# Substitutions in a minibinder against a DUF4166 protein

The target is a DUF4166 domain-containing protein from Myxococcota.

Target sequence: MPAPHCQLAEGAQARAREQPHRAYYLSCVGRWRCELDMRITDTERLRHSEMPLLDRVALRLVSAWPAWLGRLRLDTSVHFEGPVVVHTTRVRWLGLPMMLSVERIEFDDDGRSFTLEGEQRVAPLWWRARAVVGAGEVDEDTEHARYRLTWLGAPLQQSTIRGADALALHQLGPGFEGTQHLRRLSGDLP

Starting binder sequence: SFEEVLEELDEDILVRLIKYMMNGASYEEAKEFLENALKEKGIDVDADELLDYIMKFFPFFVEFQ

A model of the two together, with the target as the first chain:
């Protein structure tokens, strides 16, 4: 038998391997921020996507957002409500809310897979929620989550990577790409 | 409907219109741009009403200093 401290380390590793989706999202709990980074990679593919016209136009404007107009700030938060993860994302311009997304993540019994359901709202149509539906899994390394979801009516592939003090999001949609390098916020900010 | 009209307009025209306003174009200048685009496409709608409809979705892009 290994030494007692070796048995404890092995047990902790076994629990992490058995519940990687929980371990991953526990590491993500908190609030995070970056400057929104979104780029158009193929205008024609975006134009022919399922995304509504005005949302496509808004996305193209955001990707060409001039610095003198002010910065678009992306905030995200992760917390648990019982067994469910709540993932909230907000985009603001000069403090004004531009987009809100609230996603609830439910873990499957296999300890790796999850589904998500949620709502997305874009100014000024705050009363009009758009459904967010998706599914994914956490990789065995417990540092990556990969999933697909609907985003403004279009399919989006998203991967998230948890670093020491960072959370990286890579978003791939029809004709556009986002890369968000989030930093953890300490305490409450005004 | 205005949604059908917007689909007939080139997506690029809408992006150009919004950028024009963001760079300081007045309501009347934006209206003139839109009128010319509508004429080129053969679309018979009131440019004032269409512009007002568009501005409902992009207020933060058209309220500039």

All structures and binding changes described here are computed predictions, not experimental observations.

1. Predicted binding after F to V at position 60 is about the same. Binder F60, in helix 5, rests against target W65, W93 and M98, whereas valine reaches only W93. The extra reach of the ring apparently adds little. The starting design remains the template, the best design so far, from which each mutant is made.

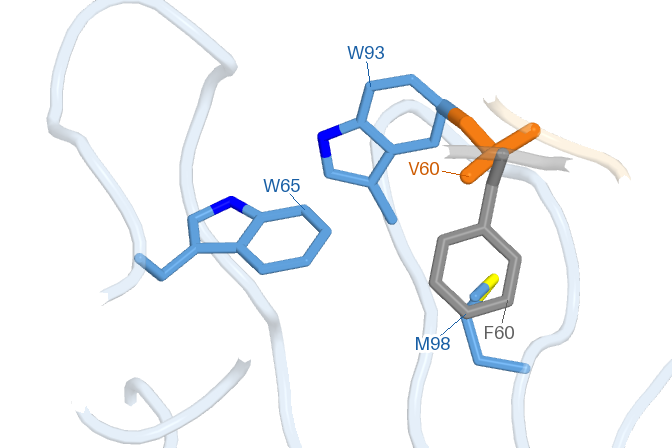
F to V at position 60, with the old side chain in gray, the new one in orange and target W65, W93 and M98 in blue. Each close-up shows one of several predicted models, with close polar atoms joined by dashes; the text goes by what most predictions agree on, which may be fewer bonds.

2. E to D at position 11 takes predicted binding down from that of the template. Binder E11, in helix 2, lies against target R47, L53 and R56 and forms salt bridges with R56 and R60. The mutant cannot be placed reliably on the target. Aspartate keeps the charge but is one methylene shorter, so reach probably matters. E11 stays.

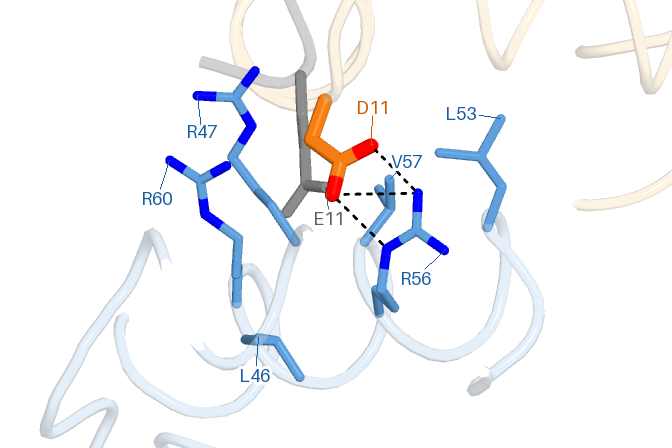
E to D at position 11, beside target R47, L53, R56 and R60.

3. Were the binder to take on D to K at position 12, K to Y at position 56 and F to Y at position 60, the predicted result would be a large loss of binding. In the template, D12 pairs with target R47 and R60, K56 grazes target P124, and F60 meets target W65, W93 and M98. The mutant has no dependable pose and is dropped. Repulsion between lysine and the arginines is plausible, but the substitutions cannot be judged separately here.

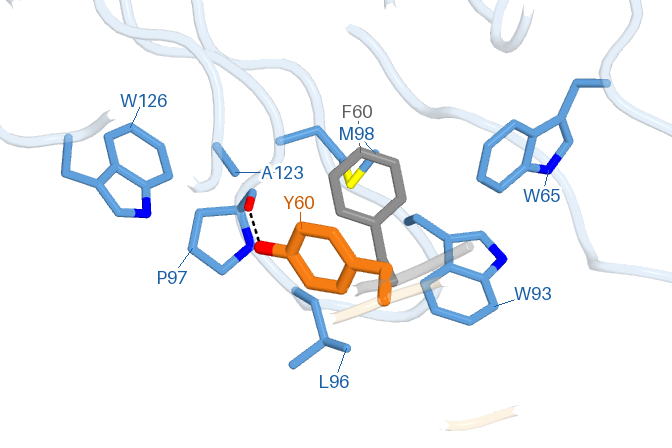
F to Y at position 60, near target W65, W93 and M98.

4. The mutant with G in place of E at position 11 shows a large loss in computed affinity. Its position on the target is uncertain. Glycine has no side chain to bridge target R56 and R60, and it may also loosen helix 2. The template is unchanged.

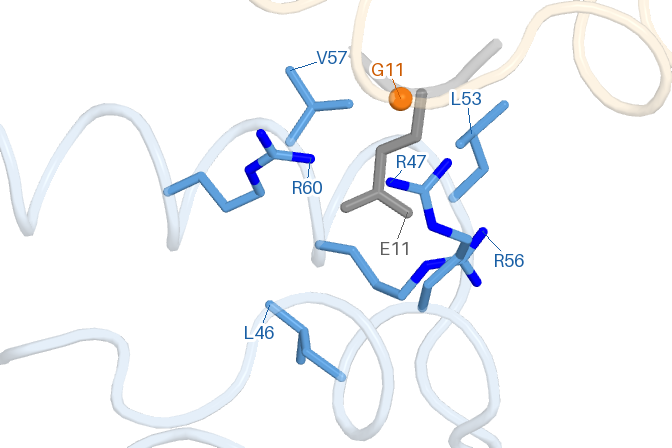
E to G at position 11, laid onto the template's pose near target L53, R56 and R60.

5. Modelled binding after D to M at position 12 is far weaker. Uncharged methionine cannot replace the salt bridges from binder D12 to target R47 and R60, and no convincing complex emerges. These arginines seem to need an acidic partner, and D12 is retained.

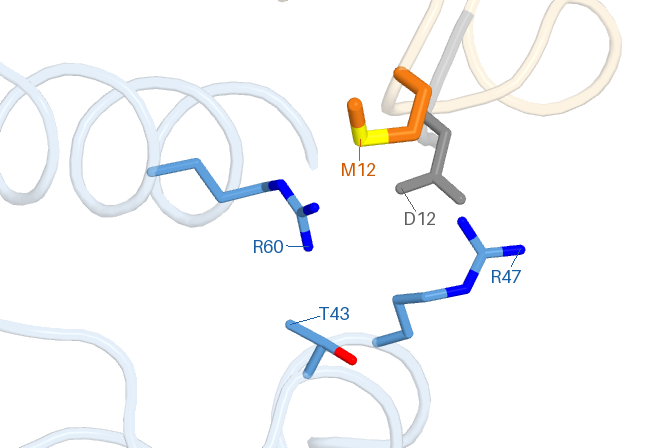
D to M at position 12, beside target T43, R47 and R60.

6. E to Q is not the only way to remove a charge: K to Q at position 19 does so too, and takes predicted binding up. Binder K19, in helix 2, leans on target L61, while glutamine only brushes L61 and A64. The contacts do not explain the gain, although shedding a positive charge may help near an arginine-rich target helix. This mutant becomes the template.

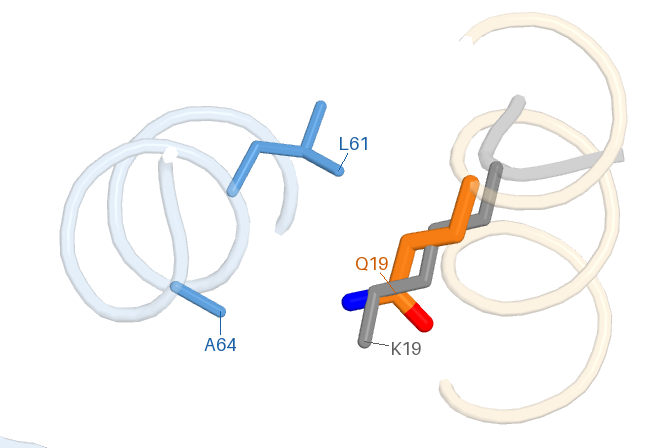
K to Q at position 19, beside target L61 and A64.

7. With E to A at position 7, E to A at position 11 and F to D at position 57, the expected result would be a large loss of binding. Template E7 touches target L53, E11 bridges target R56 and R60, and F57 covers target L54 and L125. The mutant finds no reliable pose and is set aside. Losing the bridges or putting a charge beside leucines could each be costly.

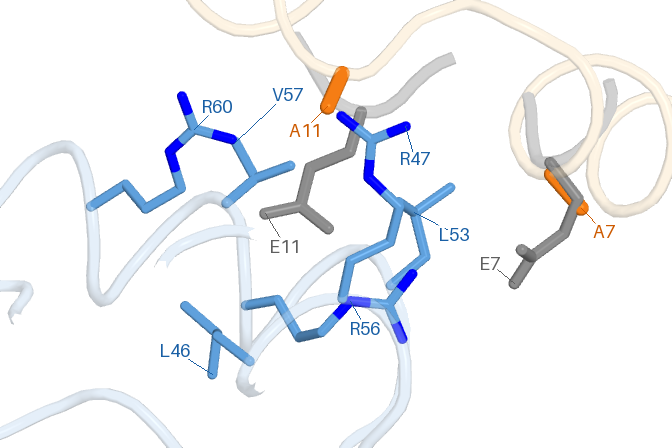
E to A at positions 7 and 11, laid onto the template's pose near target L53, R56 and R60.

8. The mutant carrying F to V at position 60, now alongside Q19, shows essentially no change in predicted affinity. Both side chains contact target W65 and W93 in this background. A smaller hydrophobic group again appears sufficient, but the template keeps F60.

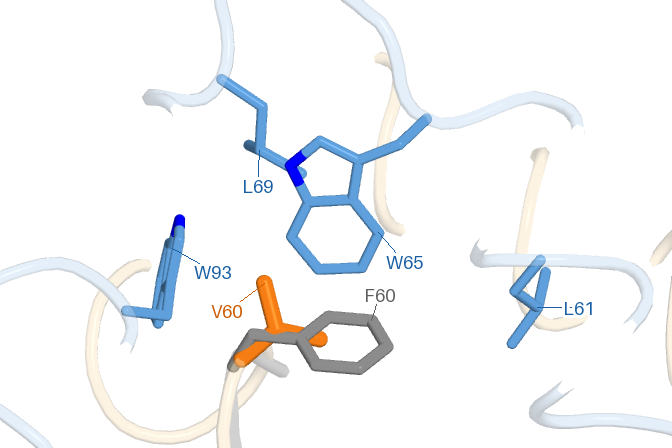
F to V at position 60, near target L61, W65, L69 and W93.

9. Computed binding after I to V at position 18 is about the same. Either side chain reaches from binder helix 2 to target L61, which suggests that the extra carbon of isoleucine is dispensable. The template does not change.

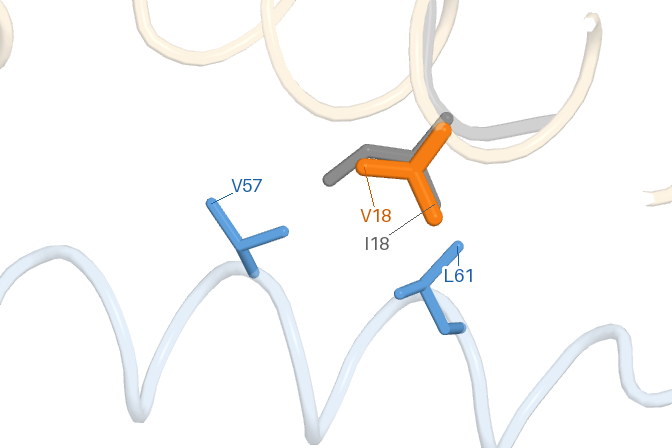
I to V at position 18, beside target V57 and L61.

10. E to F at position 11 sends predicted binding sharply down. Template E11 lies along target L53, R56 and R60 and pairs with the arginines, while the mutant's placement is unresolved. An aromatic ring can stack on arginine, but here it seems a poor replacement for a carboxylate. E11 is kept.

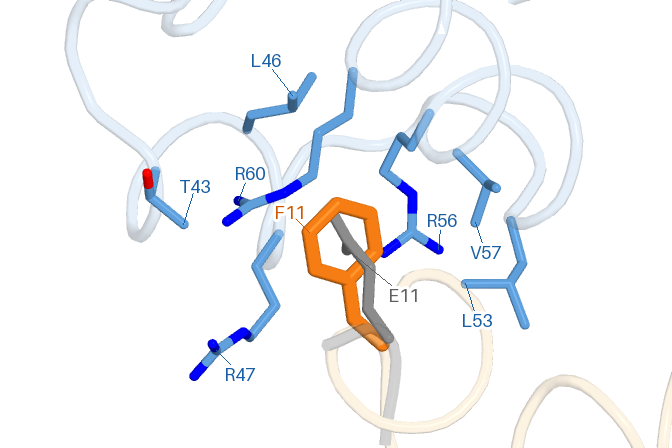
E to F at position 11, among target R47, L53, R56 and R60.

11. Were the binder to adopt L to F at position 6, the modelled result would be a loss of binding. Binder L6, in helix 1, only skims target L53 and L54, and phenylalanine presses more fully against them. The added contact does not explain the loss, though the ring may disturb how the helix sits. L6 stays.

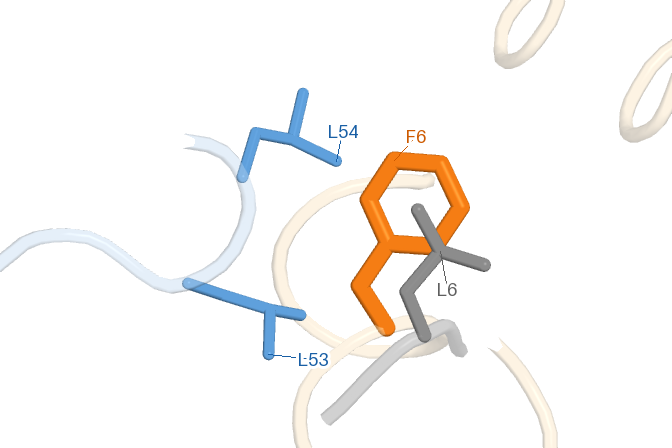
L to F at position 6, beside target L53 and L54.

12. The mutant carrying E to L at position 11 shows a large loss in predicted affinity. Leucine might suit target L53, but it cannot form salt bridges with R56 and R60, and no trustworthy pose results. Hydrophobic bulk apparently cannot stand in for charge, and the template is retained.

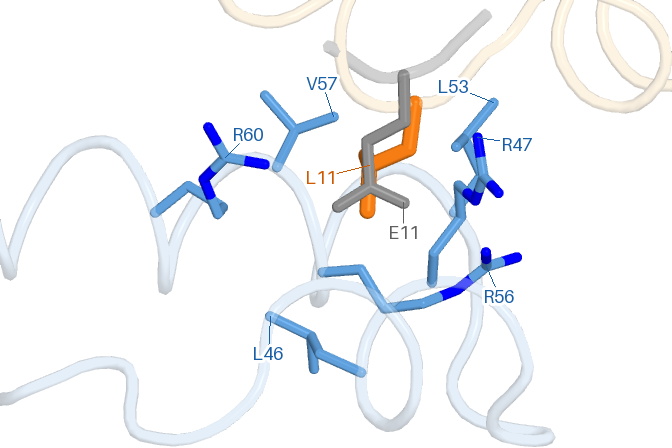
E to L at position 11, near target L53, R56 and R60.

13. Predicted binding after D to S at position 12 is far weaker. The mutant has no well-defined place on the target. Serine can form hydrogen bonds but lacks the charge that binder D12 offers to target R47 and R60, so polarity alone seems insufficient. D12 remains.

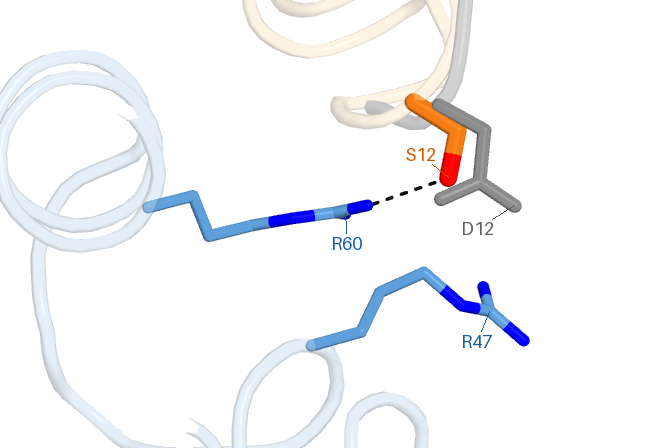
D to S at position 12, beside target R47 and R60.

14. E to A at position 7 leaves computed binding roughly flat. Binder E7, in helix 1, rests on target L53, which alanine scarcely reaches. The salt bridge from binder D10 to target R47 also disappears, suggesting that neither interaction contributes much. The substitution is not carried forward.

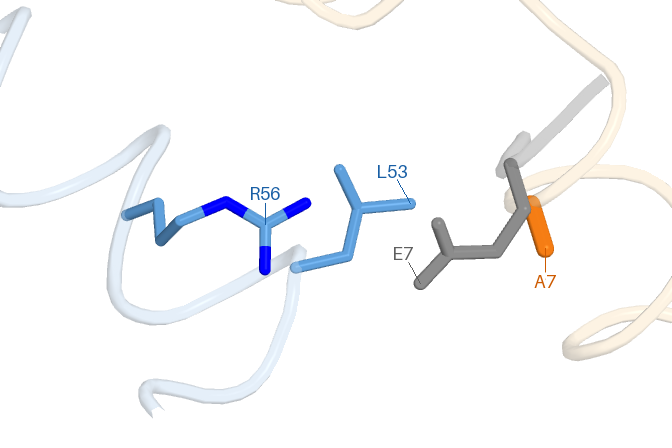
E to A at position 7, near target L53 and R56.

15. Were the binder to take on D to G at position 10, I to V at position 18 and F to A at position 64, the predicted result would be improved binding. Loop residue D10 gives up its bridge to target R47, and glycine lightly touches target L53. Binder V18 still meets target L61, while A64 loses the contact F64 makes with target L69. Because V18 alone is neutral, the gain may come from a more flexible loop, a trimmed helix 5 or the combination. All three substitutions enter the template.

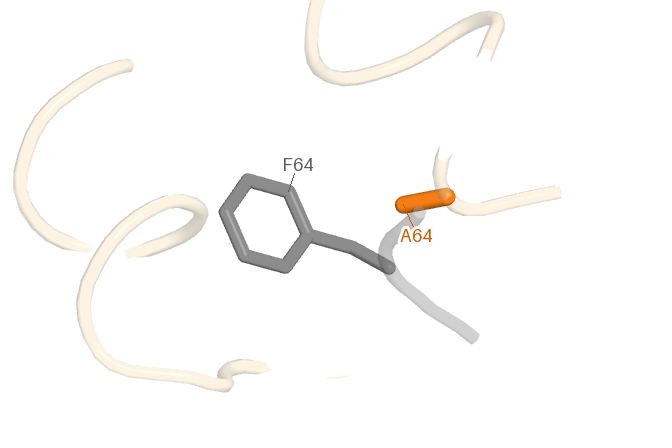
F to A at position 64, with the old binder laid onto the new pose and no target residue close enough to draw.

16. The mutant carrying F to L at position 57 shows a gain in predicted affinity. Binder F57, in helix 4, contacts target L54 and L125, and leucine keeps only L54. Meanwhile, target P124 exchanges its contact with binder P59 for one with F58. The smaller side chain may let the adjoining loop settle more favorably. This mutant becomes the template.

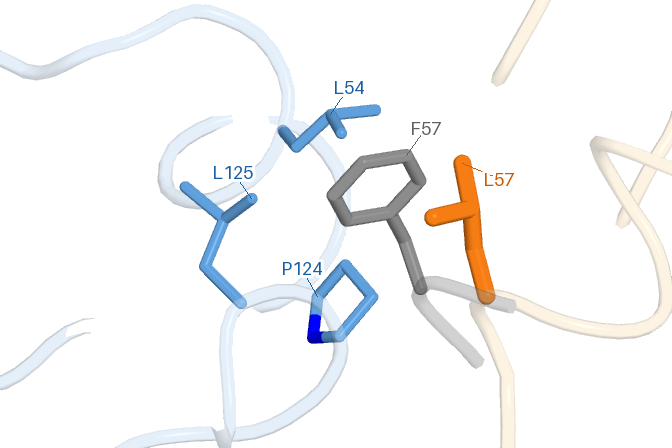
F to L at position 57, near target L54, P124 and L125.

17. Modelled binding after E to M at position 3 is about the same. Binder E3, in helix 1, makes no lasting contact, whereas methionine lies against target L53 and L54. As at position 6, more contact with these leucines brings no evident benefit. E3 stays.

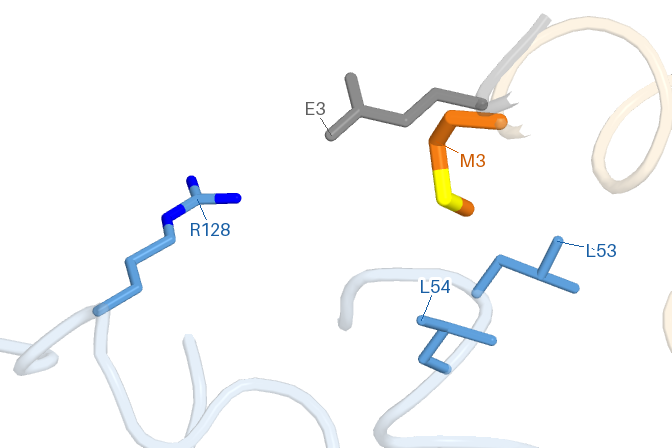
E to M at position 3, near target L53, L54 and R128.

18. V to Q at position 15 takes predicted binding far below that of the template. Binder V15, in helix 2, sits against target V57 and R60. Glutamine keeps R60 but loses V57, and a new contact between binder M22 and target L61 does not compensate. A long polar side chain probably fits poorly on this hydrophobic spot. V15 is kept.

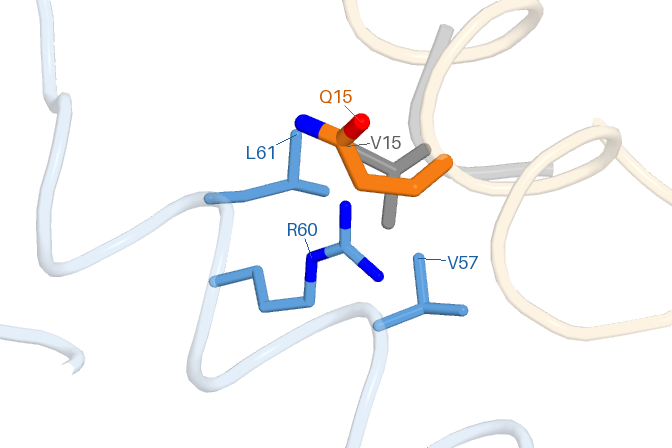
V to Q at position 15, beside target V57, R60 and L61.

The best design is mutant 16, which is predicted to bind far better than the starting binder. It carries D to G at position 10, I to V at position 18, K to Q at position 19, F to L at position 57 and F to A at position 64.

Final binder sequence: SFEEVLEELGEDILVRLVQYMMNGASYEEAKEFLENALKEKGIDVDADELLDYIMKLFPFFVEAQ

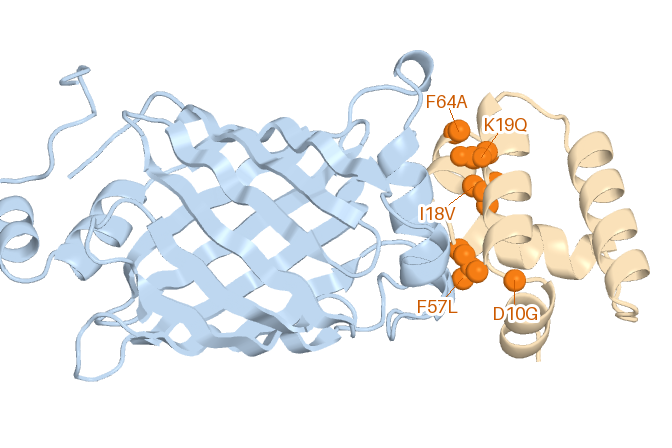
The final complex, with the target in pale blue, the binder in pale orange and the side chains that differ from the start as orange spheres.

The predictions favor, above all, acidic residues facing the target's arginines: binder E11 for target R56 and R60, and binder D12 for target R47 and R60. Every replacement tried at either position lowers predicted binding, even aspartate at position 11.

Next to these charges, the predictions favor a hydrophobic face on helix 2, where binder L14, V15 and V18 cover target L53, V57 and L61. Compact valine is preferred to glutamine at position 15, and glutamine to lysine at position 19. Elsewhere, leucine at position 57 is preferred to phenylalanine against target L54, and position 60 accepts phenylalanine or valine beside target W93. Binder M22 and F58 extend the modelled hydrophobic interface, although, like L14, they are untested. G10 and A64 are favored only as part of a combined change.

The predictions argue against removing or shortening the acids at positions 11 and 12, placing a long polar group at position 15, or adding bulk to helix 1 merely to cover more of target L53 and L54.